The target is shikimate kinase from Zymomonas mobilis subsp. mobilis.

Target sequence: MLQSPSSPYPRTITLIGMMGVGKSTIGRRLASQLNMPFSDSDLEIEEAAGQSITEIFARYGENYFRNGERRVISRLIAGEPKVLAVGGGAFMDEETRKLVLEKTLAIWVKADIDTLAERVTKQADRPLLIGHDVRTRLQELADIRDSFYAMAPLHVWTGAQPHEEIVDAIIMALPR

Starting minibinder sequence: SRWSIDRLYEYFLKAVSDLDPEEIRELERRNPEEMKALRRDIFSVSPEGYQRLFRSILDIKKKR

This is the structural model for those sequences.
Amino acid sequence: MLQSPSSPYPRTITLIGMMGVGKSTIGRRLASQLNMPFSDSDLEIEEAAGQSITEIFARYGENYFRNGERRVISRLIAGEPKVLAVGGGAFMDEETRKLVLEKTLAIWVKADIDTLAERVTKQADRPLLIGHDVRTRLQELADIRDSFYAMAPLHVWTGAQPHEEIVDAIIMALPR
Amino acid sequence: SRWSIDRLYEYFLKAVSDLDPEEIRELERRNPEEMKALRRDIFSVSPEGYQRLFRSILDIKKKR
């Protein structure tokens, strides 16, 4: 019988990667198996602001969101060790990226673009925009972001396999 | 900077994923230039253009 998963990791584990890759789902399972708290930075931002991210952008704009995101992630990293899922763009902020790489164990959760596009649209006939090629737009984001995500010390692919197998692979790869 | 636009696009996709097809058509009707620009690339919409898109999404949801 394997060692109990109640052996927490001594550092925060930060999941980075594109939207739709499943960071929160994988992160919750990982945290549960390691007996650690789990936080999602977008949910924490909404809770702190008392409003949705859509409302924040509509009312205050991107600069206001970016400053709040930086503060929330910094606070989460400074707290007790946890599994932390951050928004896809958060790692593009230089201050946040430095903190994540220096103070936590970053894991890049990867998926192919076709998988991401399917998950983001949720339904075949709910294309965000008629004539809008979400796959191509997501590839544009990945082209900007992948060199930054690659700075993470651990990389893991998600695809057709159950999330439990991905979590098991992460646990086996964690440095001792 | 371009890093701001990619974040705006990402959260725009998340916000729109909650809309039904009729609401998406209304969003296009209200924001024809922004929606046309997105067919080219994500950077053709200004930050102000994304803010208008977010405002329209909120207004459309209020009519539910």
């Amino acid at each position: 019988m394997l060692q109990s998963p109640s052996s927490p990791y001594p550092r925060t584990i930060t999941l980075i990667g594109m939207m739709g890759v499943g960071k929160s789902t994988i992160g919750r399972r990982l945290a549960s198996q390691l007996n650690m708290p789990f936080s999602d930075s977008d949910l924490e931002i909404e809770e702190a602001a008392g409003q949705s991210i859509t409302e924040i952008f509509a009312r205050y704009g991107e600069n206001y969101f970016r400053n709040g995101e930086r503060r929330v992630i910094s606070r989460l990293i400074a707290g007790e060790p946890k599994v932390l899922a951050v928004g896809g763009g958060a790692f593009m902020d230089e201050e946040t990226r430095k903190l994540v790489l220096e103070k936590t164990l970053a894991i890049w959760v990867k998926a192919d673009i076709d998988t991401l596009a399917e998950r983001v649209t949720k339904q075949a006939d709910r294309p965000l925009l008629i004539g809008h090629d979400v796959r191509t737009r997501l590839q544009e984001l990945a082209d900007i972001r992948d060199s930054f995500y690659a700075m993470a010390p651990l990389h893991v692919w998600t695809g057709a396999q159950p999330h439990e197998e991905i979590v098991d692979a992460i646990i086996m790869a964690l440095p001792r | 900077s371009r890093w701001s636009i990619d974040r705006l696009y990402e959260y725009f996709l998340k916000a729109v994923s909650d809309l039904d097809p009729e609401e998406i058509r209304e969003l296009e009707r209200r924001n024809p230039e922004e929606m046309k620009a997105l067919r080219r690339d994500i950077f053709s919409v200004s930050p102000e253009g994304y803010q208008r898109l977010f405002r329209s999404i909120l207004d459309i949801k209020k009519k539910r």

All structures and binding effects here are computed predictions, not measurements.

Problem. Does changing binder tyrosine 9 to isoleucine leave less affinity for the target?

Solution. Yes, predicted affinity falls, and the starting design remains the parent sequence, the best so far. In the binder's first helix, Tyr9 hydrogen-bonds to target His132 and lies against His132, Arg137 and Leu141. Ile9 makes no lasting contact, and the binder shifts position. A shorter side chain without a ring or hydroxyl probably cannot span this patch.

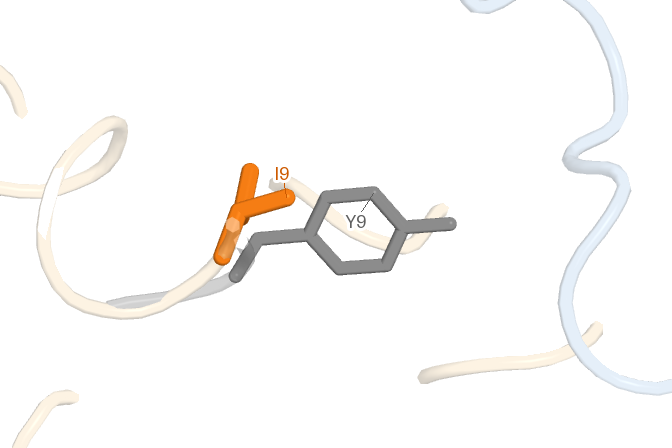
Tyrosine 9 to isoleucine, with the old binder laid onto the new pose: the old side chain is gray, the new one orange, and target residues, blue in other close-ups, are too distant to draw. Only one of the repeated predictions is pictured each time, with dashes for its possible hydrogen bonds; a bond that most other predictions lack is treated as absent in the text.

Problem. Could tryptophan 3 to serine and leucine 8 to methionine give the binder a tighter hold?

Solution. No, the predicted hold stays similar, and neither change is kept. In the first helix, Trp3 only grazes target Glu62, Arg66 and Met92, while Ser3 grazes Met92 alone. Met8 rests on target Phe57 and Glu62 just as Leu8 does, so little seems to be won or lost.

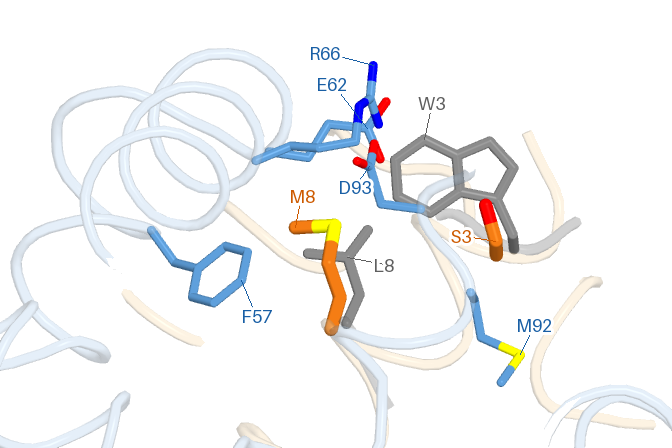
Leucine 8 to methionine and tryptophan 3 to serine, with target Phe57, Glu62, Arg66 and Met92.

Problem. How do tryptophan 3 to glutamate and serine 17 to glutamine change binding?

Solution. They boost predicted binding, and both enter the parent sequence. Glu3 replaces the loosely placed ring with a salt bridge to target Arg66 and contact with Met92. Farther along the first helix, Ser17 bonds through its backbone to target Arg126, whereas the longer Gln17 hydrogen-bonds to the backbone of target Val120. Either change could account for the gain.

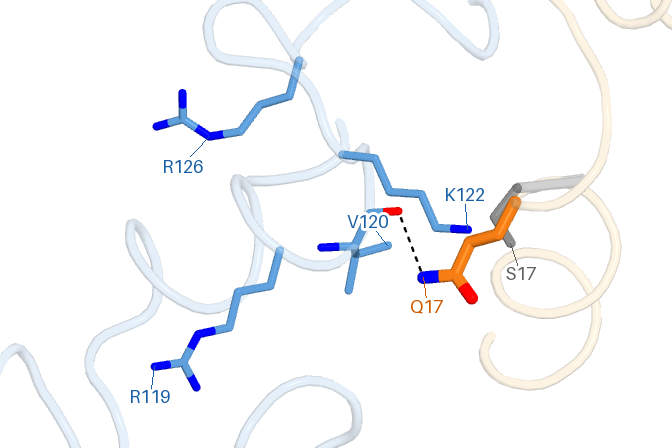
Serine 17 to glutamine, with target Arg119, Val120, Lys122 and Arg126.

Problem. Would aspartate 6 to alanine be a step backward for this binder?

Solution. No, it is a predicted step forward, and Ala6 is kept. Asp6, in the first helix, touches target Leu141 and Ile144 and forms a salt bridge with Arg145. Ala6 retains only Leu141, so the contacts do not explain the gain. Alanine may help by favoring the helix or by easing repulsion with binder Glu3 and Glu10.

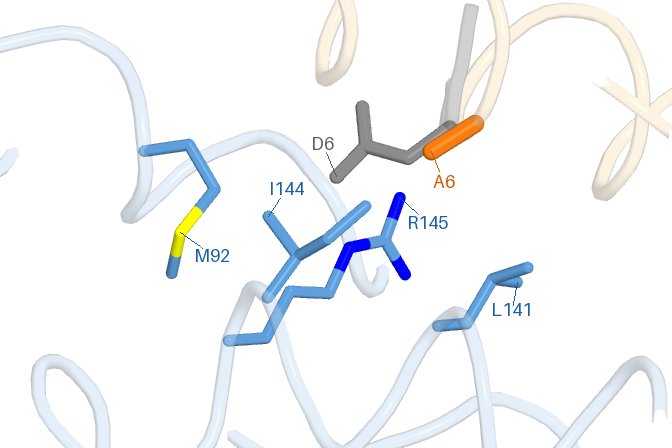
Aspartate 6 to alanine, with target Met92, Leu141, Ile144 and Arg145.

Problem. With glutamate 10 to aspartate and phenylalanine 43 to isoleucine, does the binder retain less affinity than the parent sequence?

Solution. No, predicted affinity is about the same, and the parent sequence stands. Though shorter, Asp10 preserves the first helix's contact with target Met19 and salt bridge to Arg145. In a binder loop, Ile43 loses the contact Phe43 makes with target Ile144, suggesting that this contact is dispensable.

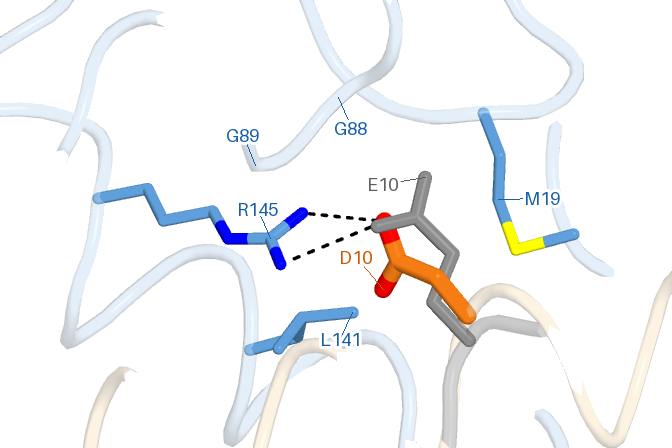
Glutamate 10 to aspartate, with target Met19, Gly88, Gly89 and Arg145.

Problem. Could glutamate 10 to proline and valine 16 to phenylalanine tighten the binder's hold?

Solution. No, the predicted hold is far looser, and both are dropped. Pro10 still touches target Met19 but cannot pair with Arg145, and proline tends to disrupt helices. Val16 touches target Leu129, while Phe16 also reaches Leu128 and Ile130. Proline is the likelier culprit, although this step does not separate the two changes.

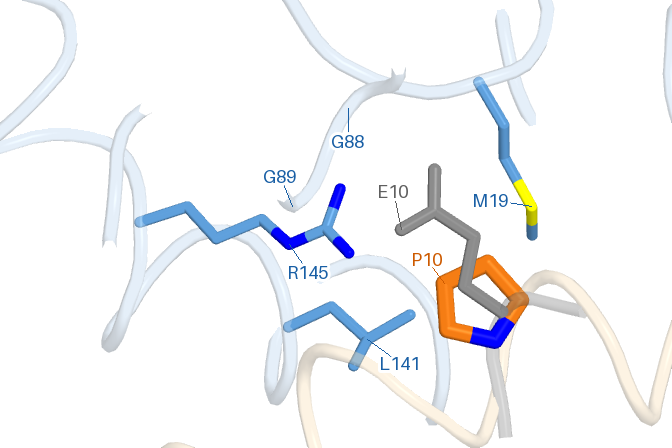
Glutamate 10 to proline, with target Met19, Gly88, Gly89 and Arg145.

Problem. What does phenylalanine 54 to glutamine do to binding?

Solution. It severely erodes predicted binding and is discarded. From the binder's fourth helix, Phe54 covers Thr54, Phe57 and Ala58 on a target helix. With Gln54 the binder cannot be placed reliably, so its new contacts are unknown. A flexible polar amide is presumably a poor substitute for a broad hydrophobic ring.

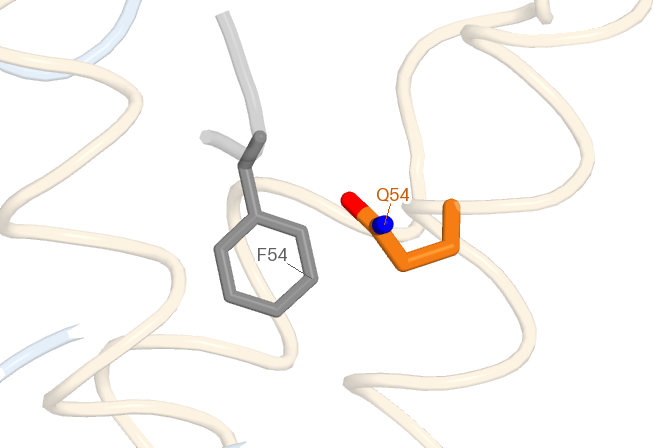
Phenylalanine 54 to glutamine, with the old binder laid onto the new pose and no target residue near enough to draw.

Problem. Would glutamate 3 to aspartate with glutamate 10 to isoleucine set the binder back?

Solution. Yes, predicted binding worsens greatly, and neither is kept. In the parent sequence, Glu3 now meets target Met92 and Arg145; Asp3 keeps both and adds a salt bridge to Arg66. Ile10 touches target Met19 and Leu141 but gives up Glu10's bridge to Arg145. As with proline, losing the acid at position 10 is a plausible cause, though not an isolated one.

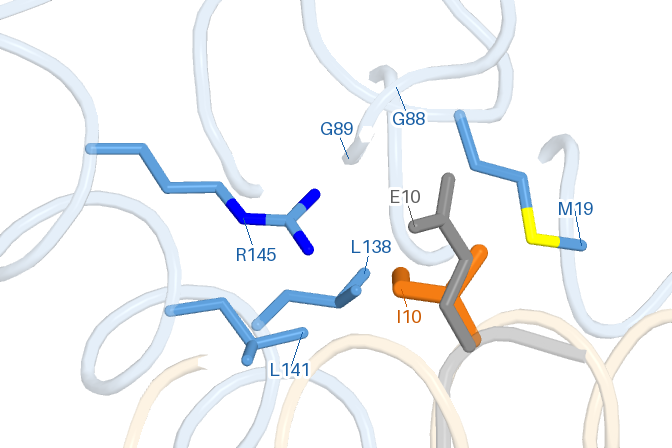
Glutamate 10 to isoleucine, with target Met19, Leu138, Leu141 and Arg145.

Problem. Do arginine 55 to glutamate and leucine 58 to histidine leave the binder with less affinity?

Solution. Yes, it is predicted to retain less, so the parent sequence stays. In the fourth helix, Glu55 still touches target Ala58 but loses Arg55's hydrogen bond to that residue's backbone. Binder Leu58 covers target Thr54, Glu55 and Ala58, while His58 reaches only target Glu55. Reduced packing and an added acid near an acidic target residue may both contribute.

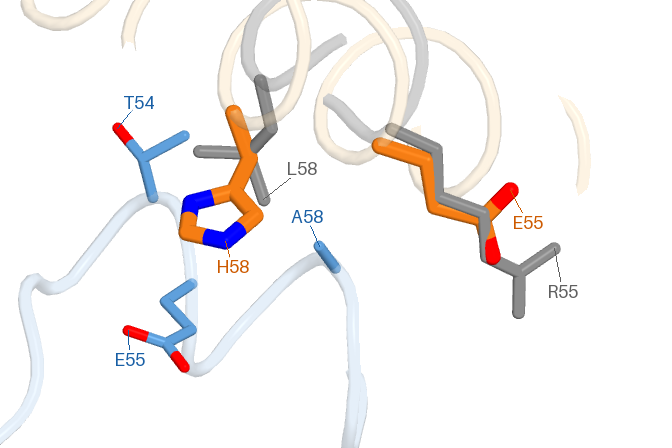
Leucine 58 to histidine and arginine 55 to glutamate, with target Thr54, Glu55 and Ala58.

Problem. Could leucine 19 to phenylalanine and glutamine 51 to arginine give the binder a firmer grip?

Solution. No, the predicted grip is much weaker, and both are set aside. Loop residue Leu19 bonds through its backbone to target Arg126. Gln51, in the fourth helix, sits against target Ala58 and hydrogen-bonds to its backbone. The variant has no dependable bound arrangement. Arginine may fit poorly beside target Ala58, but either change could be responsible.

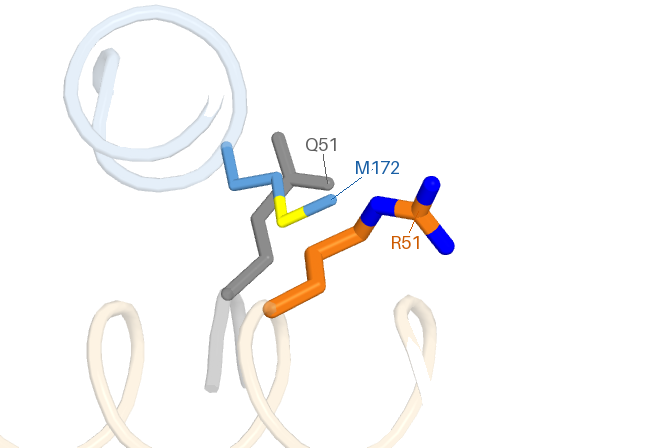
Glutamine 51 to arginine, with the old binder laid onto the new pose and target Met172 drawn.

Problem. How does tyrosine 9 to glutamine affect binding?

Solution. It erodes predicted binding and is not carried forward. Binder Tyr9 lies against target Arg137 and Leu141, whereas Gln9 merely brushes Arg137. Since both hydrophobic isoleucine and polar glutamine fall short, the ring's size and flat surface probably matter.

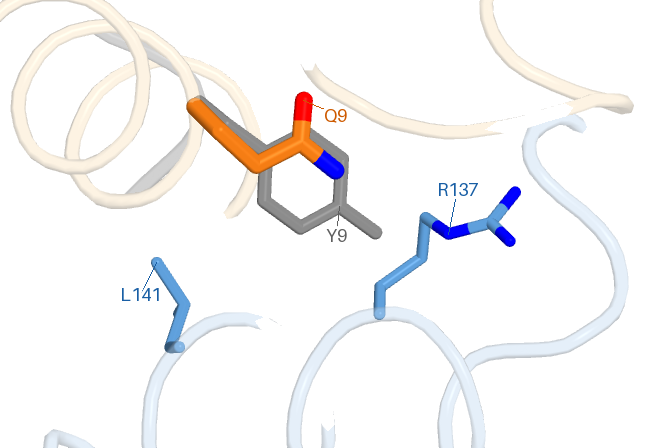
Tyrosine 9 to glutamine, with target Arg137 and Leu141.

Problem. Would glutamate 3 to aspartate and arginine 7 to tyrosine be a step backward for the binder?

Solution. No, the prediction is more like standing still, and the parent sequence remains. Arg7, in the first helix, forms salt bridges with target Glu62 and Glu69. Tyr7 loses these but hydrogen-bonds to Glu69 and extends its packing to target Phe57, which may compensate. Asp3 stays on target Met92 and pairs with Arg66 instead of Arg145.

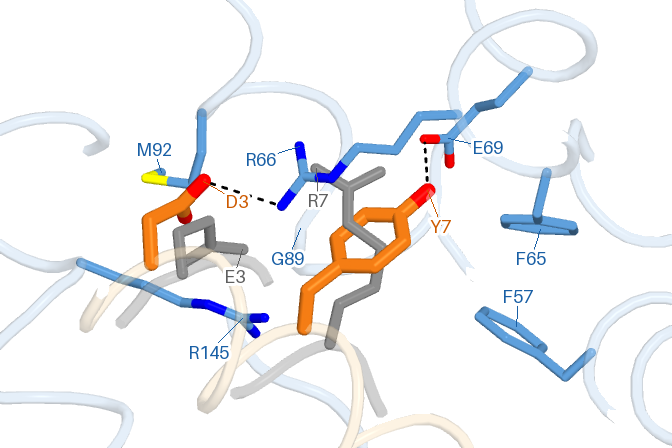
Arginine 7 to tyrosine and glutamate 3 to aspartate, with target Phe57, Phe65, Arg66, Glu69, Met92 and Arg145.

Problem. Does the leucine 19 to tryptophan variant retain less affinity than the parent sequence?

Solution. No, it is predicted to retain about the same, and it is not adopted. Both loop residues bond to target Arg126 through the backbone, which may explain why extra bulk is tolerated. This also hints that Arg51, rather than Phe19, causes the earlier loss.

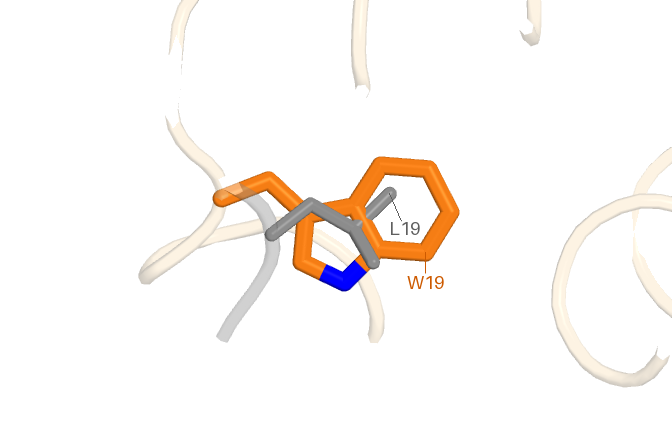
Leucine 19 to tryptophan, with no target residue near enough to draw.

Problem. Could arginine 2 to asparagine and leucine 8 to methionine give the binder a tighter hold?

Solution. Yes, the predicted hold is slightly tighter, and both are kept. Asn2, like Arg2, only skims target Ile144, and Met8 keeps Leu8's contacts with target Phe57 and Glu62. These contacts do not explain the gain, and the earlier pairing of Met8 with Ser3 shows none. Small adjustments elsewhere, such as binder Ile42 meeting target Glu140 and Leu141, may contribute.

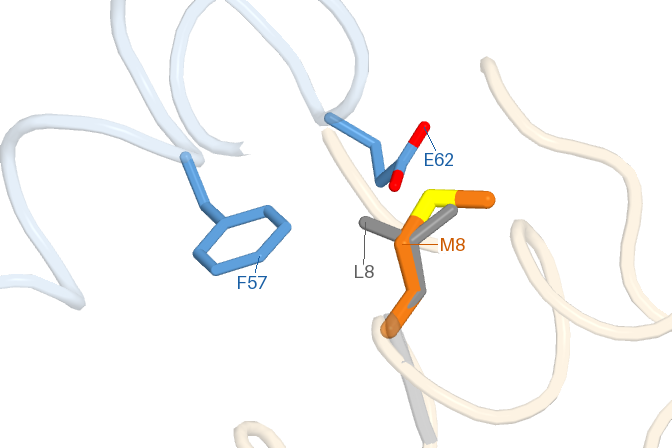
Leucine 8 to methionine, with target Phe57 and Glu62.

This variant is the best overall, with a confidently modeled interface and far better predicted binding than the start: SNESIARMYEYFLKAVQDLDPEEIRELERRNPEEMKALRRDIFSVSPEGYQRLFRSILDIKKKR

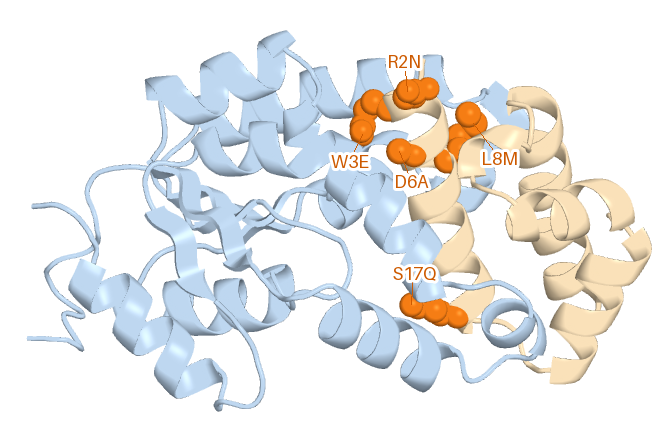
The final complex, with the target pale blue, the binder pale orange and side chains that differ from the start as orange spheres.

The predictions favor a binder whose first helix combines charge pairing with aromatic packing. They favor an acid at position 10 facing target Arg145, tyrosine at 9 against target Arg137 and Leu141, and alanine over aspartate at 6. Glutamate at 3 and glutamine at 17 are favored as a pair. Position 7 appears to accept arginine or tyrosine, and position 8 leucine or methionine. Binder Tyr11 and Lys14 both engage target Asp42, though no step tests them.

On the fourth helix, the predictions favor phenylalanine at 54, with Gln51, Arg55 and Leu58 gathered around target Ala58. Binder loop positions 19 and 43 look more forgiving. The predictions argue most directly against glutamine at 54 and smaller, nonaromatic residues at 9. On the evidence of paired changes, they also discourage proline or isoleucine at 10, arginine at 51, and glutamate at 55 combined with histidine at 58.